# Side-chain changes in an antibody Fv against an HPr domain-containing protein

Our target is an HPr domain-containing protein from Anaerostipes: MCEVQLMLNSIKKVNDFINIIKEYDGDFYIISGSYLLDAASVMDLFSLNLNEPILLAFQIPEQRYEILERLEPFLFSPS

We start from this antibody Fv, with each chain numbered sequentially: VH: EVQLVQSGAEVKKPGSSVKVSCKASGGTFTEYDISWVRQAPGQGLEWMGVIDPEDGKTNYAQKFQGRVTITADESTSTAYMELSSLRSEDTAVYYCAREDKDTYELDYWGQGTLVTVSS VL: NFMLTQPHSVSESPGKTVTISCTRSSGNITVGGIQWYQQRPGSAPTTVIYEDTKRPSGVPDRFSGSIDSSSNSASLTISGLKTEDEADYYCQSIRARDKALVFGGGTKLTVL

Modelled complex:
Amino acid sequence: MCEVQLMLNSIKKVNDFINIIKEYDGDFYIISGSYLLDAASVMDLFSLNLNEPILLAFQIPEQRYEILERLEPFLFSPS
Amino acid sequence: EVQLVQSGAEVKKPGSSVKVSCKASGGTFTEYDISWVRQAPGQGLEWMGVIDPEDGKTNYAQKFQGRVTITADESTSTAYMELSSLRSEDTAVYYCAREDKDTYELDYWGQGTLVTVSS
Amino acid sequence: NFMLTQPHSVSESPGKTVTISCTRSSGNITVGGIQWYQQRPGSAPTTVIYEDTKRPSGVPDRFSGSIDSSSNSASLTISGLKTEDEADYYCQSIRARDKALVFGGGTKLTVL
């Protein structure tokens, strides 16, 4: 299971993110407390406080680093 | 036990080609990629390219594009690296290594093949 | 394209702790995994850390790996140094878009 924090703090970022993950054959989840939300669900994403980082989880064999490289614009980077 | 055994040392003249073999045993040949890495005397590791033995697809480092050809023969569990238009700066130890498709770790390495390019 | 920069050499006494850094020049270090290899003179490299922090079977727990996102770097830490740890150490990452492996320049560890 690969887990990364994202910042999806604009409508454009949400749409770009969903378009990327929909290209892959696998499940993407947002971890929220004890629940798993569907990361490809527009409704679920917009129900979150997108001014805060969110935790994405996925497991897609042989494509982990390809996906991470494409998600780099959305990575939360605390500095 | 996984083992990669490479062909023996070679002495070559500038302008010629060399082909190094790498025979894999103790595992499933097509479940891993095979990378080639070289090391000039006293220098660091330099990635040359990779092959997926299952479909023969290759990726080469830009520096070697056009001079390197990597192939694999599934029936003999052997990968090959051919480097053409040899120059003195191609003198190095050449390694094959088994590459994990998920992590990109080189988990088993051949013993290395010294290629010396001299006139 | 990015580079991985390592110190050329480090040294430390037996029993002490050493840390070897590996800094990524562009792009986020977290989008590629970091492997660490040990190479003794005359031998092929062997893995001491893979996927940033994991040890292969047979590698002692005094070897550890870490990532520091704020400095965009990875580190290999060797505690309880032994003379047998004297070797060259390389970090390695991946540029996934063209499946290219990227090696750091290597660090010579001397145990005095």

Every structure and every effect on binding here is a computed prediction, not a measurement.

## Heavy D102R/light E51F

Let's begin with two acidic residues. Heavy D102, in CDR-H3, lies against target E62 and hydrogen-bonds to its backbone, despite their like charges. Light E51, in CDR-L2, forms a salt bridge with target R64. They become arginine and phenylalanine, respectively.

Predicted binding is greatly reduced, and the starting design remains the incumbent, our best so far. The variant has no reliable placement on the target. Losing those polar contacts is a plausible cause, but we cannot separate the two changes.

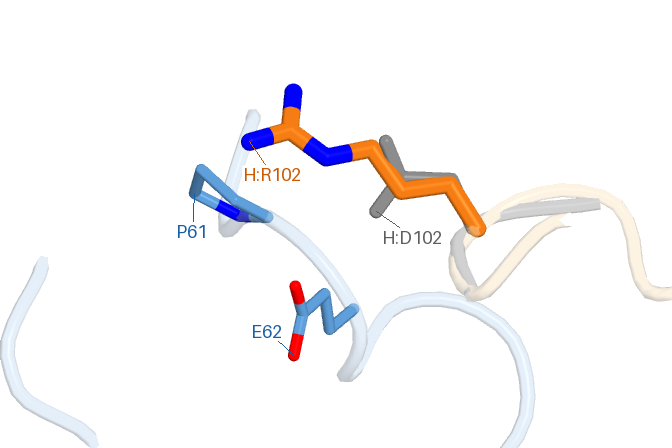
Heavy D102R overlaid on the earlier design's pose, with the old side chain gray, the new one orange, and target P61 and E62 blue. Throughout, dashed lines are the polar contacts of just the one model drawn; only those that persist from model to model count as bonds in the text.

## Heavy Y104N

Further along CDR-H3, heavy Y104 rests against target Y65. What happens with asparagine there?

Predicted affinity is far lower, and the bound arrangement becomes uncertain. A short polar amide probably cannot replace the broad surface that one aromatic ring offers another.

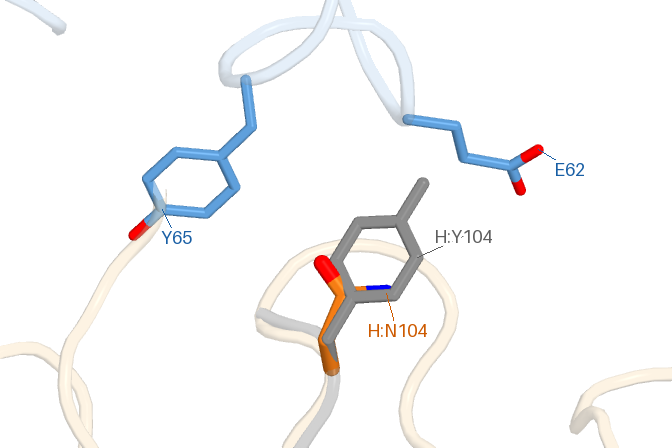
Heavy Y104N overlaid on the earlier design's pose, beside target E62 and Y65.

## Heavy K101Q

In the same loop, heavy K101 lies against target E62. Glutamine keeps a fairly long polar side chain and removes the charge.

This variant is a poorer predicted binder. Its contacts cannot be read reliably, but a positive charge likely helps beside the target's glutamate.

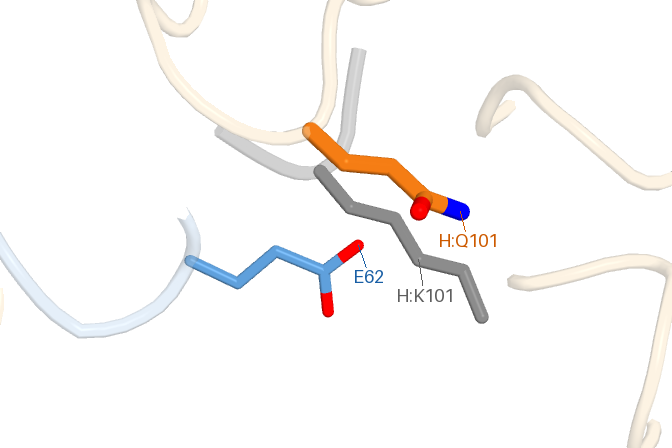
Heavy K101Q, shown with target E62.

## Heavy T103E

Heavy T103, also in CDR-H3, only grazes target R64 and Y65. Here it becomes glutamate.

The change is predicted to be deleterious. You might expect a salt bridge to target R64, but no dependable complex emerges to show one. Perhaps another acid is unwelcome so near heavy D102 and target E62.

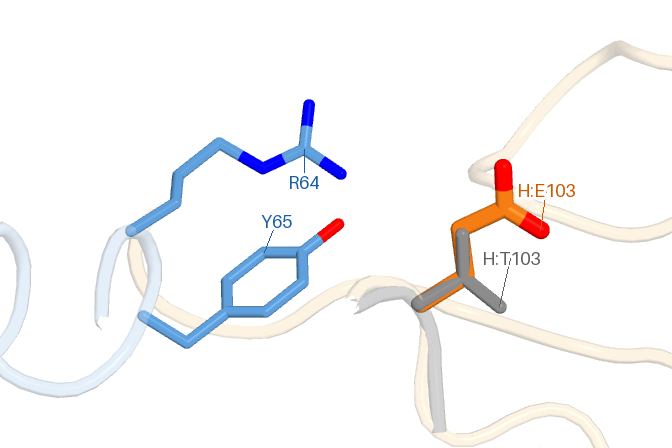
Heavy T103E, shown with target R64 and Y65.

## Light G33P

Now we move to CDR-L1, where light G33 makes only glancing contact with target Y65. Proline puts the most constrained residue in place of the most flexible.

Predicted binding is improved, and this variant becomes the incumbent. The proline ring sits against target Y65, and light E51 gains a hydrogen bond to that same tyrosine. The added contacts probably help, and proline may also steady the loop.

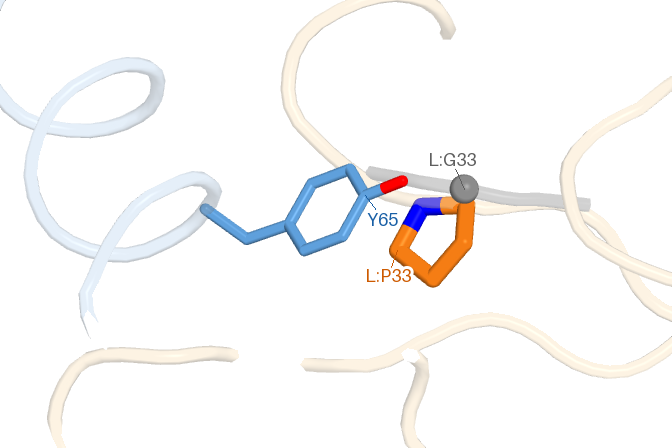
Light G33P, shown with target Y65.

## Heavy Y104F/light G27K

Heavy Y104, against target Y65, loses its hydroxyl. At the same time light G27, a CDR-L1 residue that just brushes target E72, becomes lysine.

Predicted affinity is lower than the incumbent's. Heavy F104 still meets target Y65, light K27 lies against target E72, and heavy D102 shifts its packing from target E62 to P61. The hydroxyl may help position CDR-H3, although either change could be responsible.

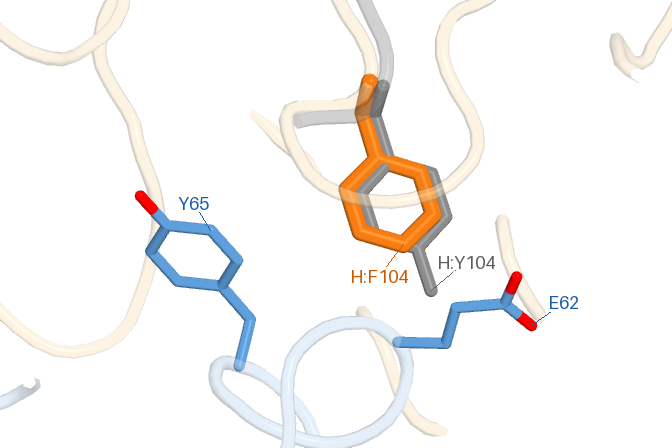
Heavy Y104F, shown with target E62 and Y65.

## Light I94V

In CDR-L3, light I94 also touches target Y65. Valine keeps the branched shape with one carbon fewer.

We get a better predicted binder, so the incumbent now carries light G33P/I94V. Light V94 gives up the packing against target Y65 and only skims target E69. The contacts don't explain the gain; possibly a smaller side chain lets its neighbours settle more comfortably.

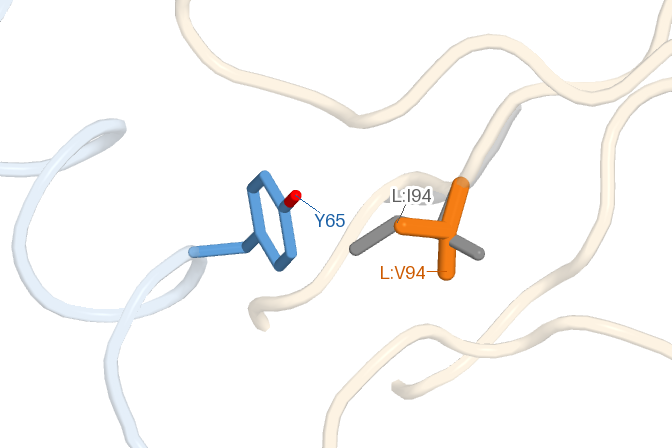
Light I94V, shown with target Y65.

## Heavy T103S/light G32I

Heavy T103 and, in CDR-L1, light G32 both lie just within reach of target Y65. The first shrinks to serine while the second grows to isoleucine.

Together they are predicted to be strongly deleterious. Both still scarcely meet target Y65. Light V31, however, trades its contacts with target E69 and E72 for target L75, while light R97 gains a salt bridge to target E69. Bulk in place of glycine may displace CDR-L1, but neither change is tested alone.

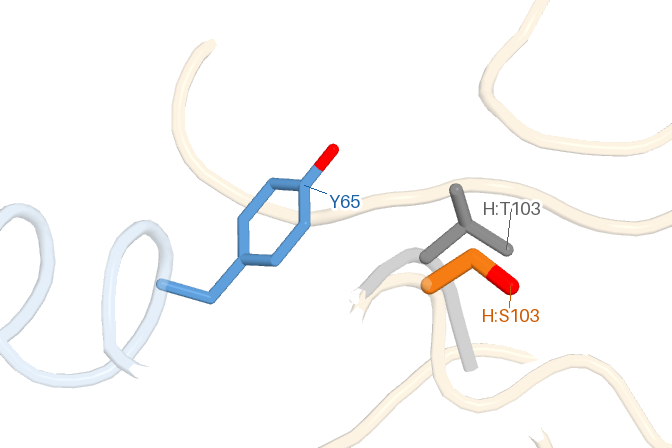
Heavy T103S, shown with target Y65.

## Light P33A

We return to light P33, whose ring rests on target Y65, and make it alanine.

Predicted binding is sharply reduced, with no trustworthy arrangement to inspect. This suggests that proline's ring, or its restraint on the backbone, supplies something a methyl group cannot.

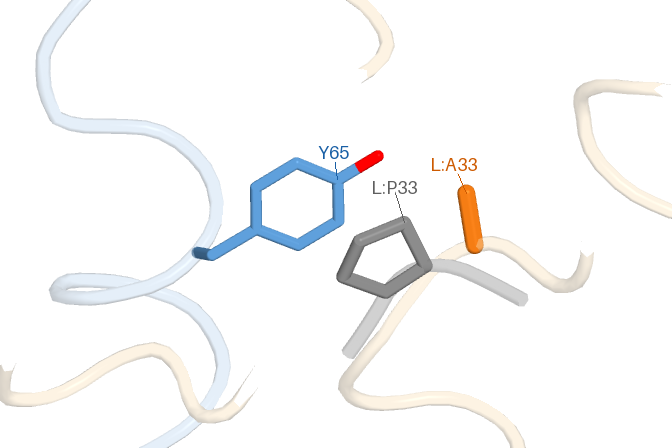
Light P33A, shown with target Y65.

## Light V31E

Light V31, in CDR-L1, nestles against L68, E69 and E72 on a target helix. Suppose we make it glutamate.

The result is a much poorer predicted binder, whose position on the target is unresolved. The likely trouble is a negative charge placed against a leucine and between two glutamates, where it would shed water and meet repulsion.

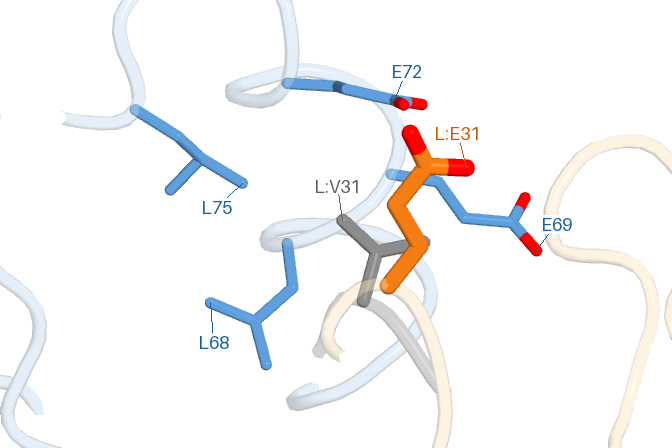
Light V31E overlaid on the earlier design's pose, beside target L68, E69, E72 and L75.

## Light P33R

Here light P33, the incumbent's CDR-L1 contact with target Y65, gives way to a long, charged arginine.

Predicted affinity is much lower, and the model offers no convincing complex. As with alanine, the ring and its backbone restraint are gone. Arginine may also crowd the site or repel nearby target R64.

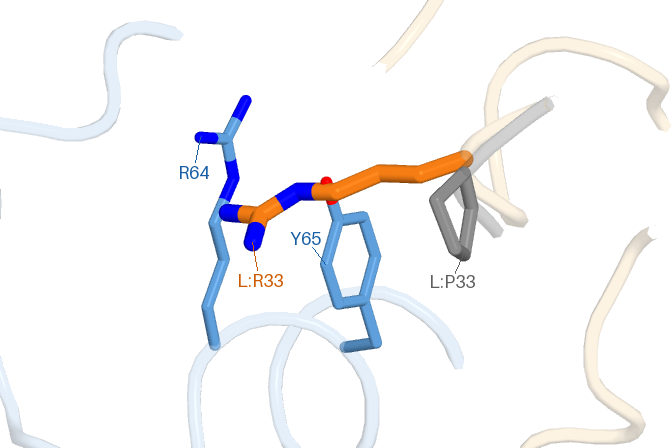
Light P33R overlaid on the earlier design's pose, beside target R64 and Y65.

## Heavy K101R/light D98V

Heavy K101, alongside target E62, becomes arginine. Light D98, a CDR-L3 residue with no consistent target contact, becomes valine.

The pair is predicted to be beneficial, and both changes join the incumbent. Heavy R101 keeps the contact with target E62, and light V98 makes no lasting contact of its own. Its neighbour, light R97, now packs against target E66 and E69, though it also approaches the like-charged target R70. Arginine may suit target E62 better, or removing an acid may help near this acidic helix. We cannot assign the credit.

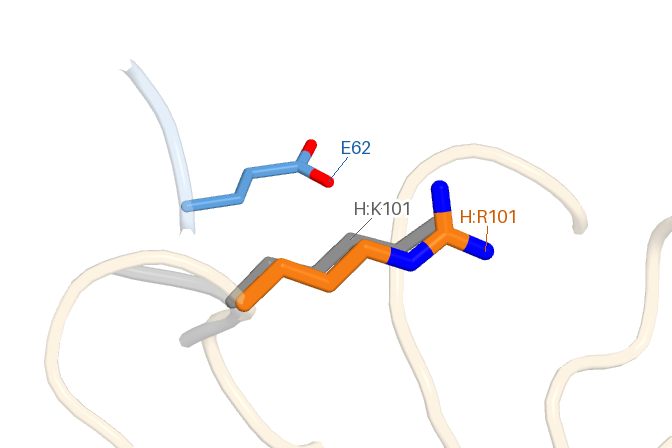
Heavy K101R, shown with target E62.

## Light V94H

Light V94 has only a faint contact with target E69. Histidine puts a larger, polar ring there.

This change is predicted to be highly deleterious. Light H94 reaches target Y65, while light R97 loses its packing against target E66. Notice that isoleucine and histidine both touch that tyrosine, and both fare worse than valine. Extra bulk here may disturb how CDR-L3 sits.

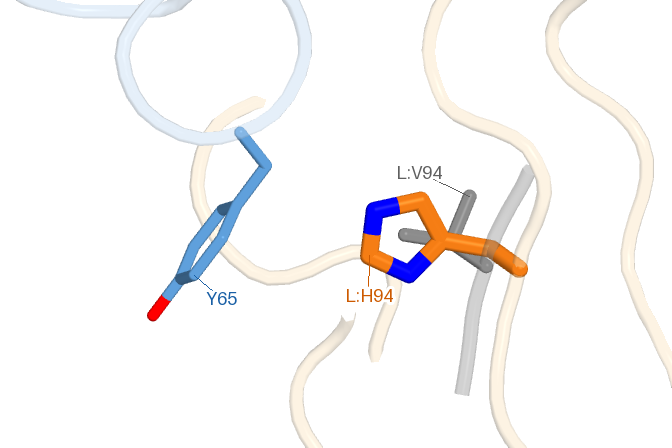
Light V94H, shown with target Y65.

## Light V31L

Consider light V31 again, against target L68, E69 and E72. Leucine keeps it hydrophobic and adds a carbon.

Predicted binding is reduced. Light L31 touches the same residues, but light N28 loses its backbone hydrogen bond to target E72 and its packing against target E72 and L75. The longer side chain probably props that part of the loop away from the target.

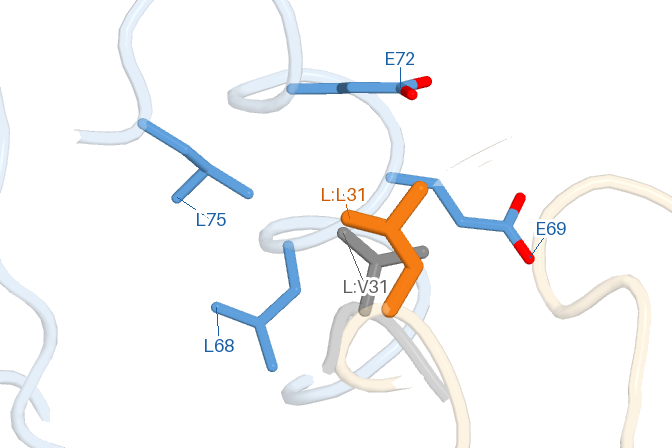
Light V31L, shown with target L68, E69, E72 and L75.

## Heavy D102H/light A96Y

Heavy D102, which touches target E62 and hydrogen-bonds to its backbone, becomes histidine. Light A96 in CDR-L3, which fits against target Y65 and E66 and makes a backbone hydrogen bond to target E69, becomes tyrosine.

Predicted affinity is far lower, and the incumbent stands. The modelled complex is too uncertain to give contacts. Histidine may forfeit the aspartate's hydrogen bond, and tyrosine may be too large for the alanine's space; either could suffice.

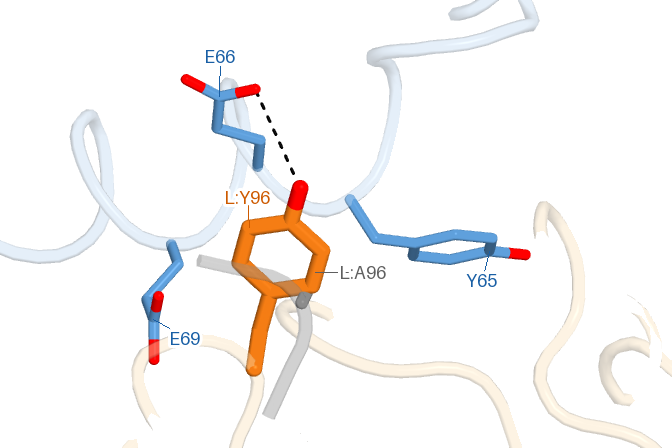
Light A96Y, shown with target Y65, E66 and E69.

## Heavy K101R with light G33P/I94V/D98V

The best design of the series carries these four changes, and it is a far better predicted binder than the start.

Here is its sequence: VH: EVQLVQSGAEVKKPGSSVKVSCKASGGTFTEYDISWVRQAPGQGLEWMGVIDPEDGKTNYAQKFQGRVTITADESTSTAYMELSSLRSEDTAVYYCAREDRDTYELDYWGQGTLVTVSS VL: NFMLTQPHSVSESPGKTVTISCTRSSGNITVGPIQWYQQRPGSAPTTVIYEDTKRPSGVPDRFSGSIDSSSNSASLTISGLKTEDEADYYCQSVRARVKALVFGGGTKLTVL

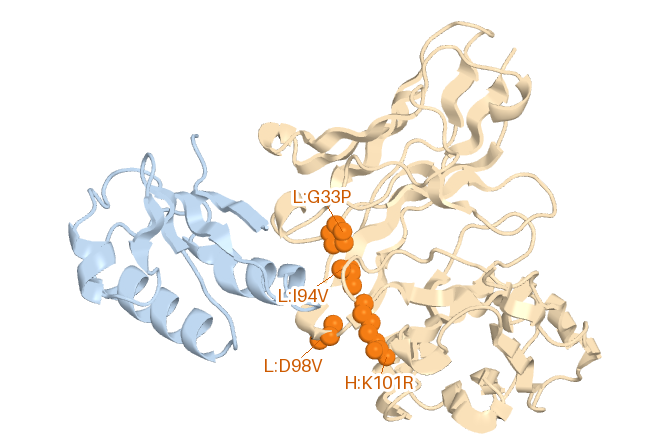
The whole final complex, with the target pale blue, the binder pale orange, and side chains that differ from the start as orange spheres.

So what does this target want? The predictions favor a close fit around target Y65, from the aromatic heavy Y104, the rigid light P33 and the small light A96. An acid at light 51 hydrogen-bonds to that tyrosine and forms a salt bridge with target R64.

At target E62, they favor a positive side chain at heavy 101, with heavy D102 holding the target backbone. Along the helix, they favor a compact hydrophobic valine at light 31, which leaves light N28 within reach of target E72 and L75, while light R97 forms a salt bridge with target E69. For heavy D102 and light N28, E51, A96 and R97, the case rests mainly on modelled contacts, since none is changed alone.

The predictions argue against acids at light 31 or heavy 103, against losing the charge at heavy 101, and against giving up the ring at heavy 104 or light 33. They also disfavor side chains larger than valine at light 31 and 94, even when those side chains touch the target.